Q: What surface does the binder cover on this Xanthomonas asparaginase?

Target: MEDLLIVTTGGTIDKIYFDDKSDYQIGDPQIGQILKELGVTFRFTVIPIIRKDSLHITQEDRELIRATIQAQPARQVLITHGTDSMVETGKVLQSIADKTIVMTGALNPARFRGSDAEFNIGCAVGAVQTLPAGVYIAMNGRIWNPETVRKNVAANRFEPV

Starting binder: DRLFEELRRLVERIRAKRNERYSKRAESLFEFAEELYESGDEEYEEPGQAYKAVLEYFLKEAN

Structure prediction before any mutation:
């Protein structure tokens, strides 16, 4: 496994709730501390570039994500991204031809007990070191092609188009 | 810190190109780099070098 570049953009994985007011913000990236606490043996670099709910991610933001990845020598890239527009970003990243890029996120904040965050990160780390060059989404225990997956909002999960 | 000052100079050079798109991108990235630097933290060197590479790329693209 090569050194892993991790680009963070926010999303539910990084949500912080204030007391029980239902107020929240997208906080600092959680993935770096998660990986350190899990004792991973590969080197990684976390570069935060966006701190947004995915409903607020713009096409200009998606271009920033693409440009950031293209600017780096890393061939193995993991992206944390909000789930509602993850597919749209995955489609933009398809223009990157020589890297293995795996997007993931969480349906529940990483700070919540029982969150899916660590599971999704684990699936993404496994996928990024084993799959050929391409763009992938690791959610719900599956590795998806961004061109053939959608988020079913009512079911709160990813499924085939 | 020498690396952080290099980042600041790169942003200024990108802004001098007068390309609004890349200026906005550079300023956004610098805000994140600044937050990490001000956190006083243990592992700024690696993310700082990553931001530097991105800003150098933007500088070339802003021509």
């Amino acid at each position: 496994m090569e050194d892993l570049l991790i680009v963070t953009t926010g999303g539910t994985i990084d949500k912080i709730y204030f007391d029980d007011k239902s107020d929240y913000q997208i906080g600092d990236p959680q993935i770096g501390q998660i990986l350190k606490e899990l004792g991973v043996t590969f080197r990684f670099t976390v570069i935060p570039i966006i701190r947004k709910d995915s409903l607020h991610i713009t096409q200009e933001d998606r271009e920033l994500i693409r440009a950031t990845i293209q600017a780096q020598p890393a061939r193995q890239v993991l992206i944390t991204h909000g789930t509602d527009s993850m597919v749209e970003t995955g489609k933009v990243l398809q223009s990157i031809a020589d890297k293995t890029i795996v997007m993931t996120g969480a349906l529940n904040p990483a700070r919540f007990r029982g969150s899916d965050a660590e599971f999704n990160i684990g699936c993404a780390v496994g996928a990024v070191q084993t799959l050929p060059a391409g763009v992938y989404i690791a959610m719900n225990g599956r590795i998806w092609n961004p061109e053939t997956v959608r988020k079913n909002v009512a079911a709160n999960r990813f499924e085939p188009v | 810190d020498r690396l952080f000052e290099e980042l600041r100079r790169l942003v200024e050079r990108i802004r001098a190109k007068r390309n609004e798109r890349y200026s906005k991108r550079a300023e956004s990235l610098f805000e994140f780099a600044e937050e990490l630097y001000e956190s006083g933290d243990e592992e700024y060197e690696e993310p700082g070098q990553a931001y530097k590479a991105v800003l150098e790329y933007f500088l070339k693209e802003a021509n």

A: It covers an exposed strand and loop, Thr45 to Arg51, and the neighboring helix and its exit, Glu60 to Gln72. The patch is largely hydrophobic, with charged edges. The binder meets it mainly with its second and third helices. All structures and outcomes here are computed predictions, not measurements.

Q: What does Ser28→Thr do in the binder's second helix, where serine makes no steady target contact?

A: It is predicted to boost binding and becomes the template for further edits. Threonine grazes target Ile49 and Leu64, so its extra methyl may help fill a hydrophobic gap. Binder Tyr57 also gains contact with target Gln70.

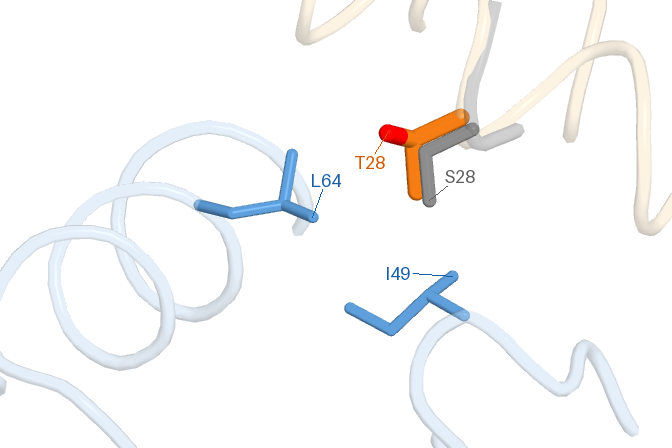
Ser28→Thr beside target Ile49 and Leu64, with the old side chain gray, the new one orange and target residues blue. Dashes in these pictures mark polar contacts in a single prediction; some don't hold up in repeat predictions, and the text doesn't count them.

Q: Binder Arg25 forms a salt bridge with target Glu60 and lies against Leu64. What about Arg25→Phe?

A: This variant is predicted to bind far worse, and no reliable pose emerges. Possibly this template needs a positive partner for Glu60.

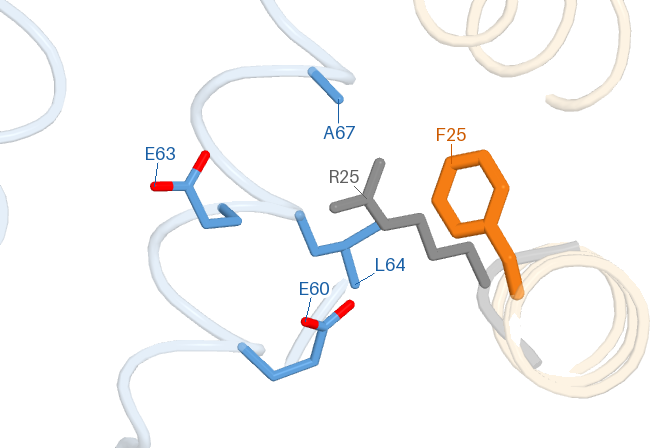
Arg25→Phe, overlaid on the template's pose, near target Glu60, Glu63 and Leu64.

Q: In the third helix, Pro47 touches target Thr45, while Ala50 touches Ile47 and makes a backbone hydrogen bond to Gln72. How does Pro47→Arg + Ala50→Ser fare?

A: The pair is predicted to diminish binding sharply, leaving the pose uncertain. Both edits put polar groups where nonpolar ones met the strand, but their effects cannot be separated.

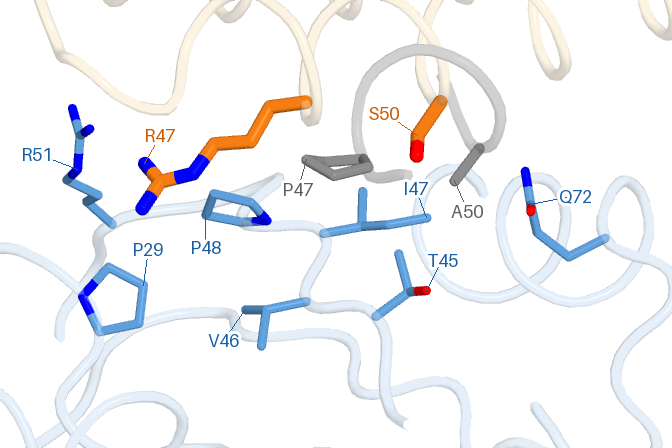
Pro47→Arg + Ala50→Ser near target Thr45, Ile47 and Gln72.

Q: And Leu29→Ile + Phe32→Gln + Ala50→Leu + Tyr51→Ile? Besides Ala50's contacts, Leu29 touches target Ile49, Phe32 spans Pro48 to Arg51, and Tyr51 rests on Ile47 while hydrogen bonding to Pro48's backbone.

A: It is predicted to bind much worse, with no dependable placement. Removing both rings probably strips packing from the strand and loop, though no single edit can be blamed.

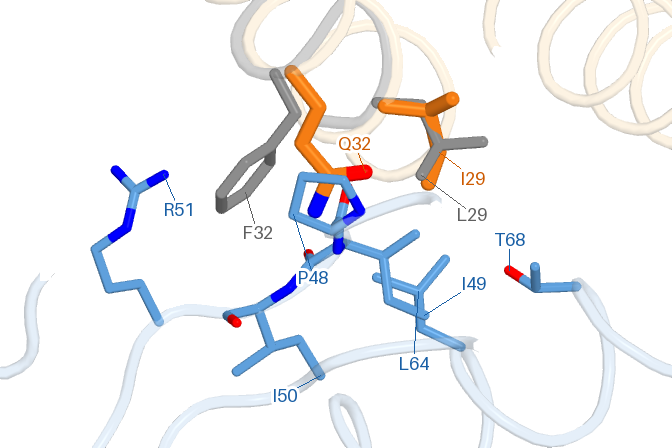
Phe32→Gln + Leu29→Ile, overlaid on the template's pose, near target Pro48, Ile49, Ile50 and Arg51.

Q: What about Ala50→Leu alone, where alanine meets target Ile47 and Gln72?

A: That is predicted to diminish binding greatly, and the pose is again unresolved. A branched side chain may fit poorly between the target's strand and the end of its helix.

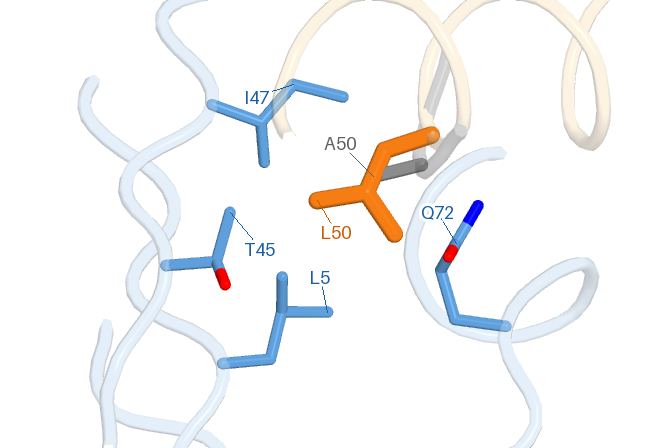
Ala50→Leu near target Leu5, Thr45, Ile47 and Gln72.

Q: Glu43, in a binder loop, forms a salt bridge with target Lys36. What follows from Glu43→Gln?

A: The variant is predicted to bind worse. Glutamine still touches Lys36 but lacks the charge, which likely outweighs small packing gains by binder Arg21 and Tyr57.

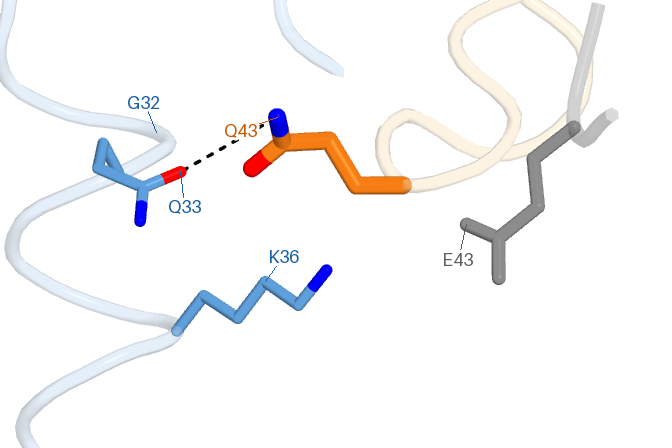
Glu43→Gln near target Gln33 and Lys36, with the old binder overlaid on the new pose.

Q: And Glu43→Gln + Phe58→Tyr, changing both that bridge and a ring resting on target Leu64 and Ala67?

A: Together they are predicted to bind far worse. Gln43 has no steady contact, Tyr58 keeps only Leu64, and binder Tyr57 loses target Gln70. The added hydroxyl may disturb packing in this setting.

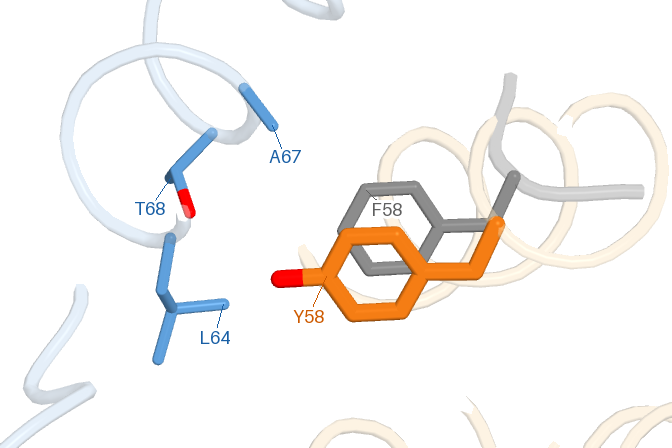
Phe58→Tyr near target Leu64, Ala67 and Thr68.

Q: What of Glu43→Ile + Ala50→Ile, at the positions contacting target Lys36, Ile47 and Gln72?

A: This is predicted to diminish binding heavily. Ile43 makes no lasting contact, and Ile50 touches target Ile47 but loses the backbone hydrogen bond to Gln72. Either lost polar link could contribute.

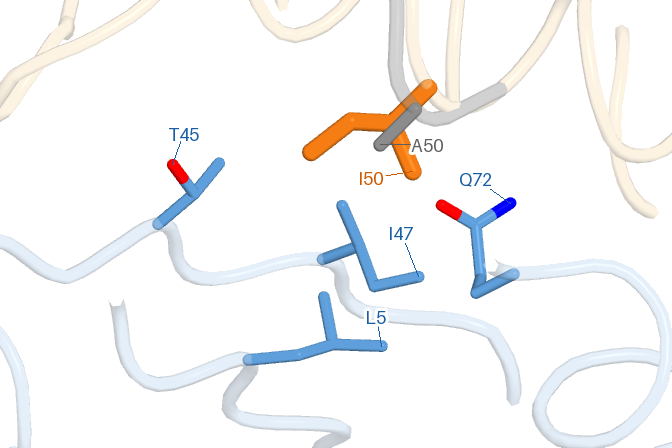
Ala50→Ile near target Thr45, Ile47 and Gln72.

Q: Phe32 covers target Pro48 to Arg51, and Tyr51 contacts Ile47 and Pro48's backbone. How does Phe32→Asn + Tyr51→Phe do?

A: It is predicted to bind much worse and finds no convincing pose. Asparagine offers little hydrophobic surface, and phenylalanine lacks tyrosine's hydroxyl; either could matter.

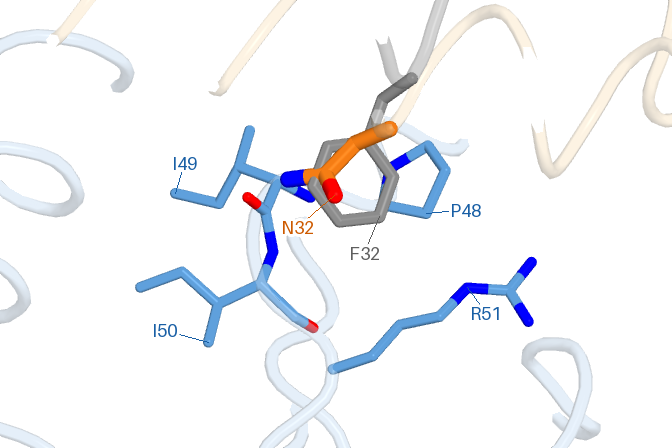
Phe32→Asn near target Pro48, Ile49, Ile50 and Arg51.

Q: And Tyr51→Ile alone, at that contact with target Ile47 and Pro48?

A: The edit is predicted to diminish binding severely, with no trustworthy pose. Tyrosine probably suits this exposed strand because its ring covers a hydrophobic side chain while its hydroxyl can reach a backbone group.

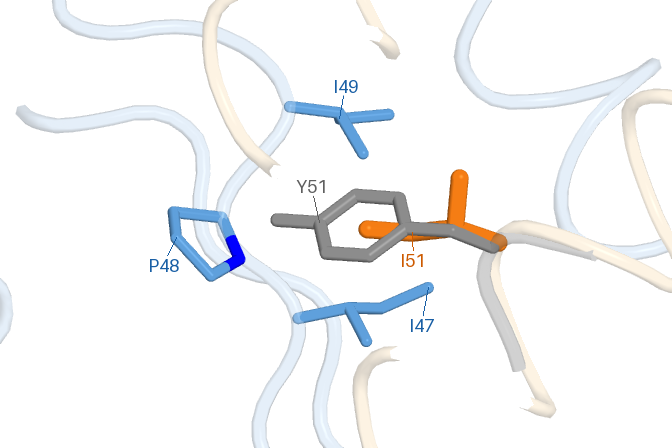
Tyr51→Ile, overlaid on the template's pose, near target Ile47, Pro48 and Ile49.

Q: In the template, Arg21 only brushes target Glu60, and Ala53 brushes Ala71 and Gln72. What does Arg21→Lys + Ala53→Asn do?

A: It is predicted to bind better, and both edits carry forward. Lys21 still just grazes Glu60, while Asn53 meets Ala71 and hydrogen bonds to Gln72. That bond may offset packing lost at binder positions 25, 50 and 54, though neither edit is isolated.

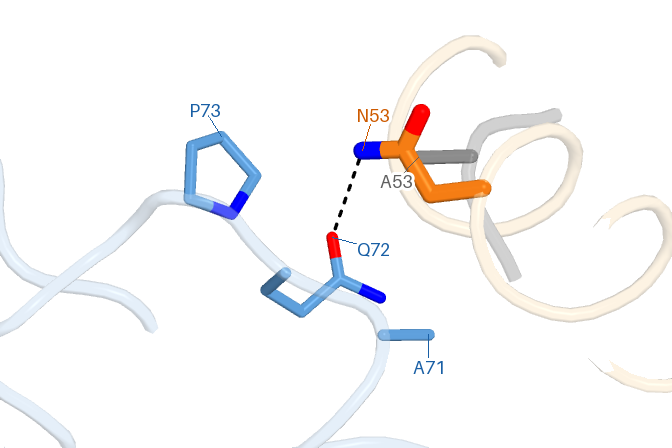
Ala53→Asn near target Ala71, Gln72 and Pro73.

Q: Arg25 now holds only its bridge to target Glu60, and Ala50 its backbone bond to Gln72. What about Arg25→Phe + Ala50→Lys?

A: The pair is predicted to boost binding and joins the template. Phe25 lies across target Glu60, Glu63 and Leu64, while binder Lys24 takes over the Glu60 bridge, perhaps explaining why phenylalanine is now tolerated. Lys50 keeps the backbone bond and reaches target Leu5, Thr45, Ile47 and Gln72. Its flexible, unbranched chain may fit where leucine and isoleucine did not.

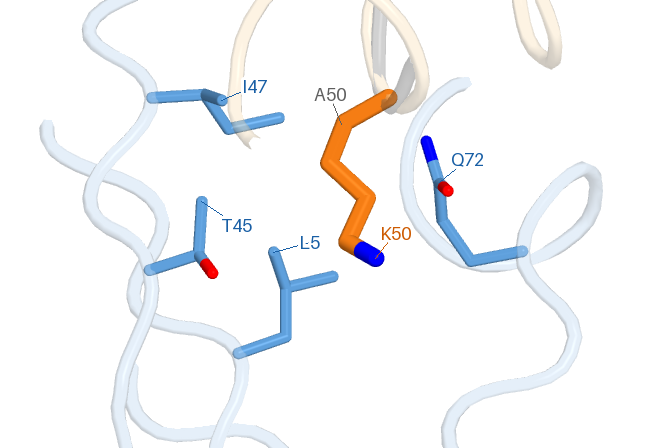
Ala50→Lys near target Leu5, Thr45, Ile47 and Gln72.

Q: How about Arg9→Ala + Arg13→Glu + Tyr44→Phe + Val54→Ala? Only Val54 steadily touches the target, at Thr68 and Ala71.

A: This variant is predicted to bind better and becomes the template. Ala54 keeps Thr68, and the other edited positions stay off the interface. Binder Lys21 gains a salt bridge with target Glu63, and Thr28 settles against Leu64. A smaller residue 54 might let the helices sit closer, but the credit belongs to the set.

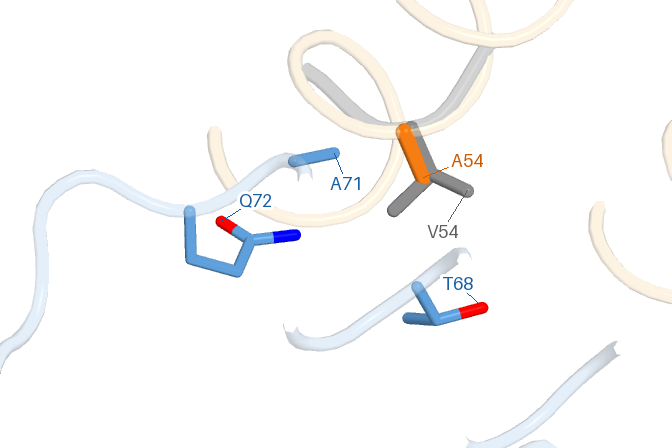
Val54→Ala near target Thr68, Ala71 and Gln72.

Q: Leu29 touches target Ile49 and Leu64, and Tyr57 covers Ala67, Gln70 and Ala71. What does Leu29→Phe + Tyr57→Val do?

A: It is predicted to diminish binding. Phe29 adds target Thr68, and binder Glu46 hydrogen bonds to Thr45, but Val57 reaches only Ala71, and Lys21 and Thr28 lose packing. Reduced coverage of the target helix may outweigh the gains.

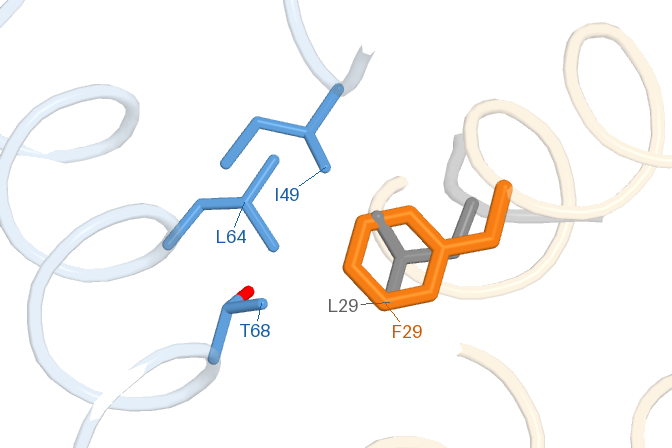
Leu29→Phe near target Ile49, Leu64 and Thr68.

Q: And Leu36→Ile, where the binder's leucine has no lasting target contact?

A: Predicted binding is about the same, so the template stays. Isoleucine touches target Pro48, while a salt bridge from binder Glu42 to target Lys36 disappears; the changes may cancel.

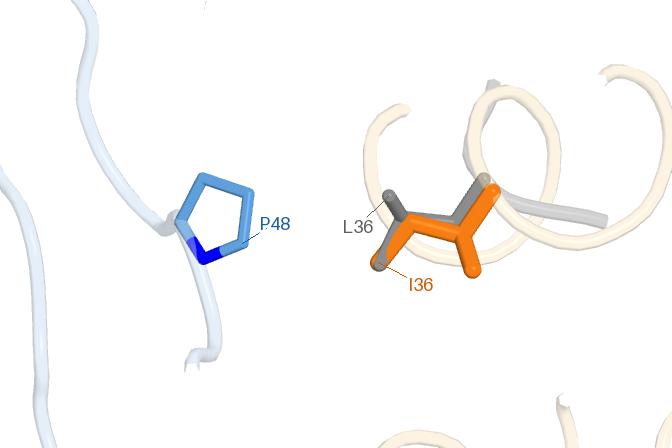
Leu36→Ile beside target Pro48.

Q: What does Glu42→Pro do, at the loop position forming that bridge to target Lys36?

A: It is predicted to bind about as well and is not kept. Proline makes no steady contact, suggesting that this particular bridge contributes little.

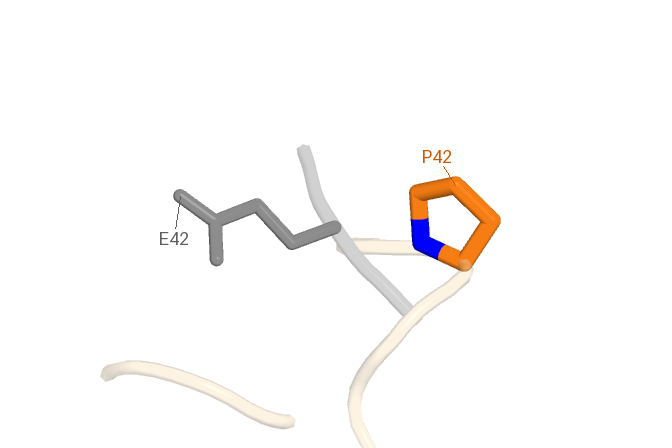
Glu42→Pro, with the old binder overlaid on the new pose.

Q: Lys24 touches and bridges to target Glu60, and Phe58 rests on Leu64 and Ala67. What about Lys24→Arg + Phe58→Tyr?

A: Predicted binding is essentially unchanged, and the template stands. Arg24 keeps the bridge, Tyr58 trades Leu64 for a hydrogen bond to Thr68, and binder Lys21 loses target Glu63. Tyrosine's effect here seems to depend on the surrounding design.

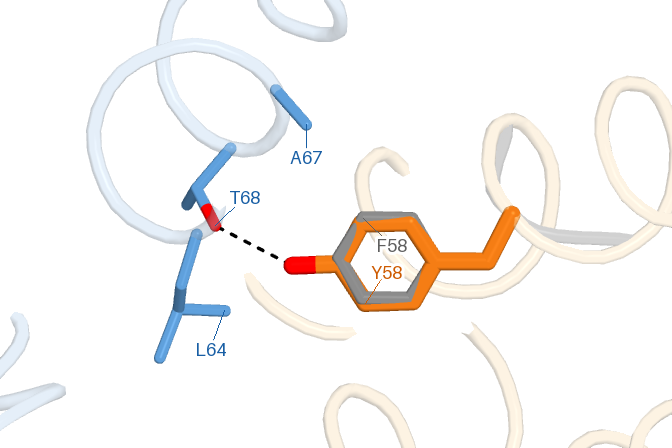
Phe58→Tyr near target Leu64, Ala67 and Thr68.

Q: Which design is best overall?

A: The one carrying Arg9→Ala + Arg13→Glu + Arg21→Lys + Arg25→Phe + Ser28→Thr + Tyr44→Phe + Ala50→Lys + Ala53→Asn + Val54→Ala. It is predicted to bind far better than the start, with a confidently modelled interface.

Final binder: DRLFEELRALVEEIRAKRNEKYSKFAETLFEFAEELYESGDEEFEEPGQKYKNALEYFLKEAN

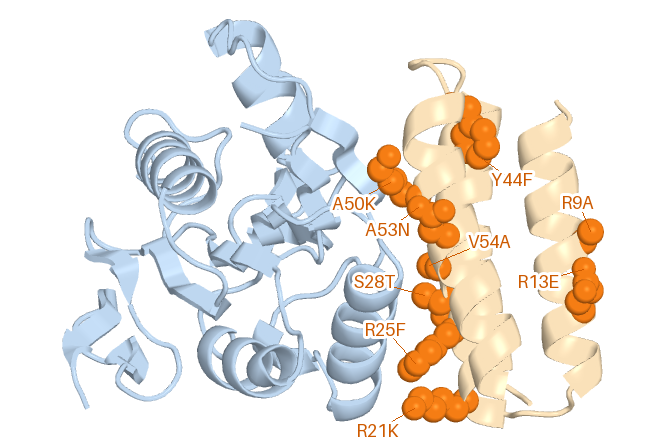
The final complex, with the target pale blue, the binder pale orange and changed side chains as orange spheres.

Q: What does this target want from a binder?

A: Along the target's strand and loop, the predictions favor binder Tyr51 for packing and a backbone hydrogen bond, alongside Phe32, Leu29 and a long, unbranched Lys50. Along its helix, they favor rings at binder positions 25, 57 and 58, with small Thr28 and Ala54 between. At the edges, they favor positive residues at 21 and 24 facing target Glu63 and Glu60, and Asn53 bonding to Gln72. Many of these preferences rest on combined edits.

They disfavor leucine or isoleucine at binder position 50, losing the rings at 32, 51 or 57, neutralizing Glu43 (at least in the early template), and leaving target Glu60 without a positive partner.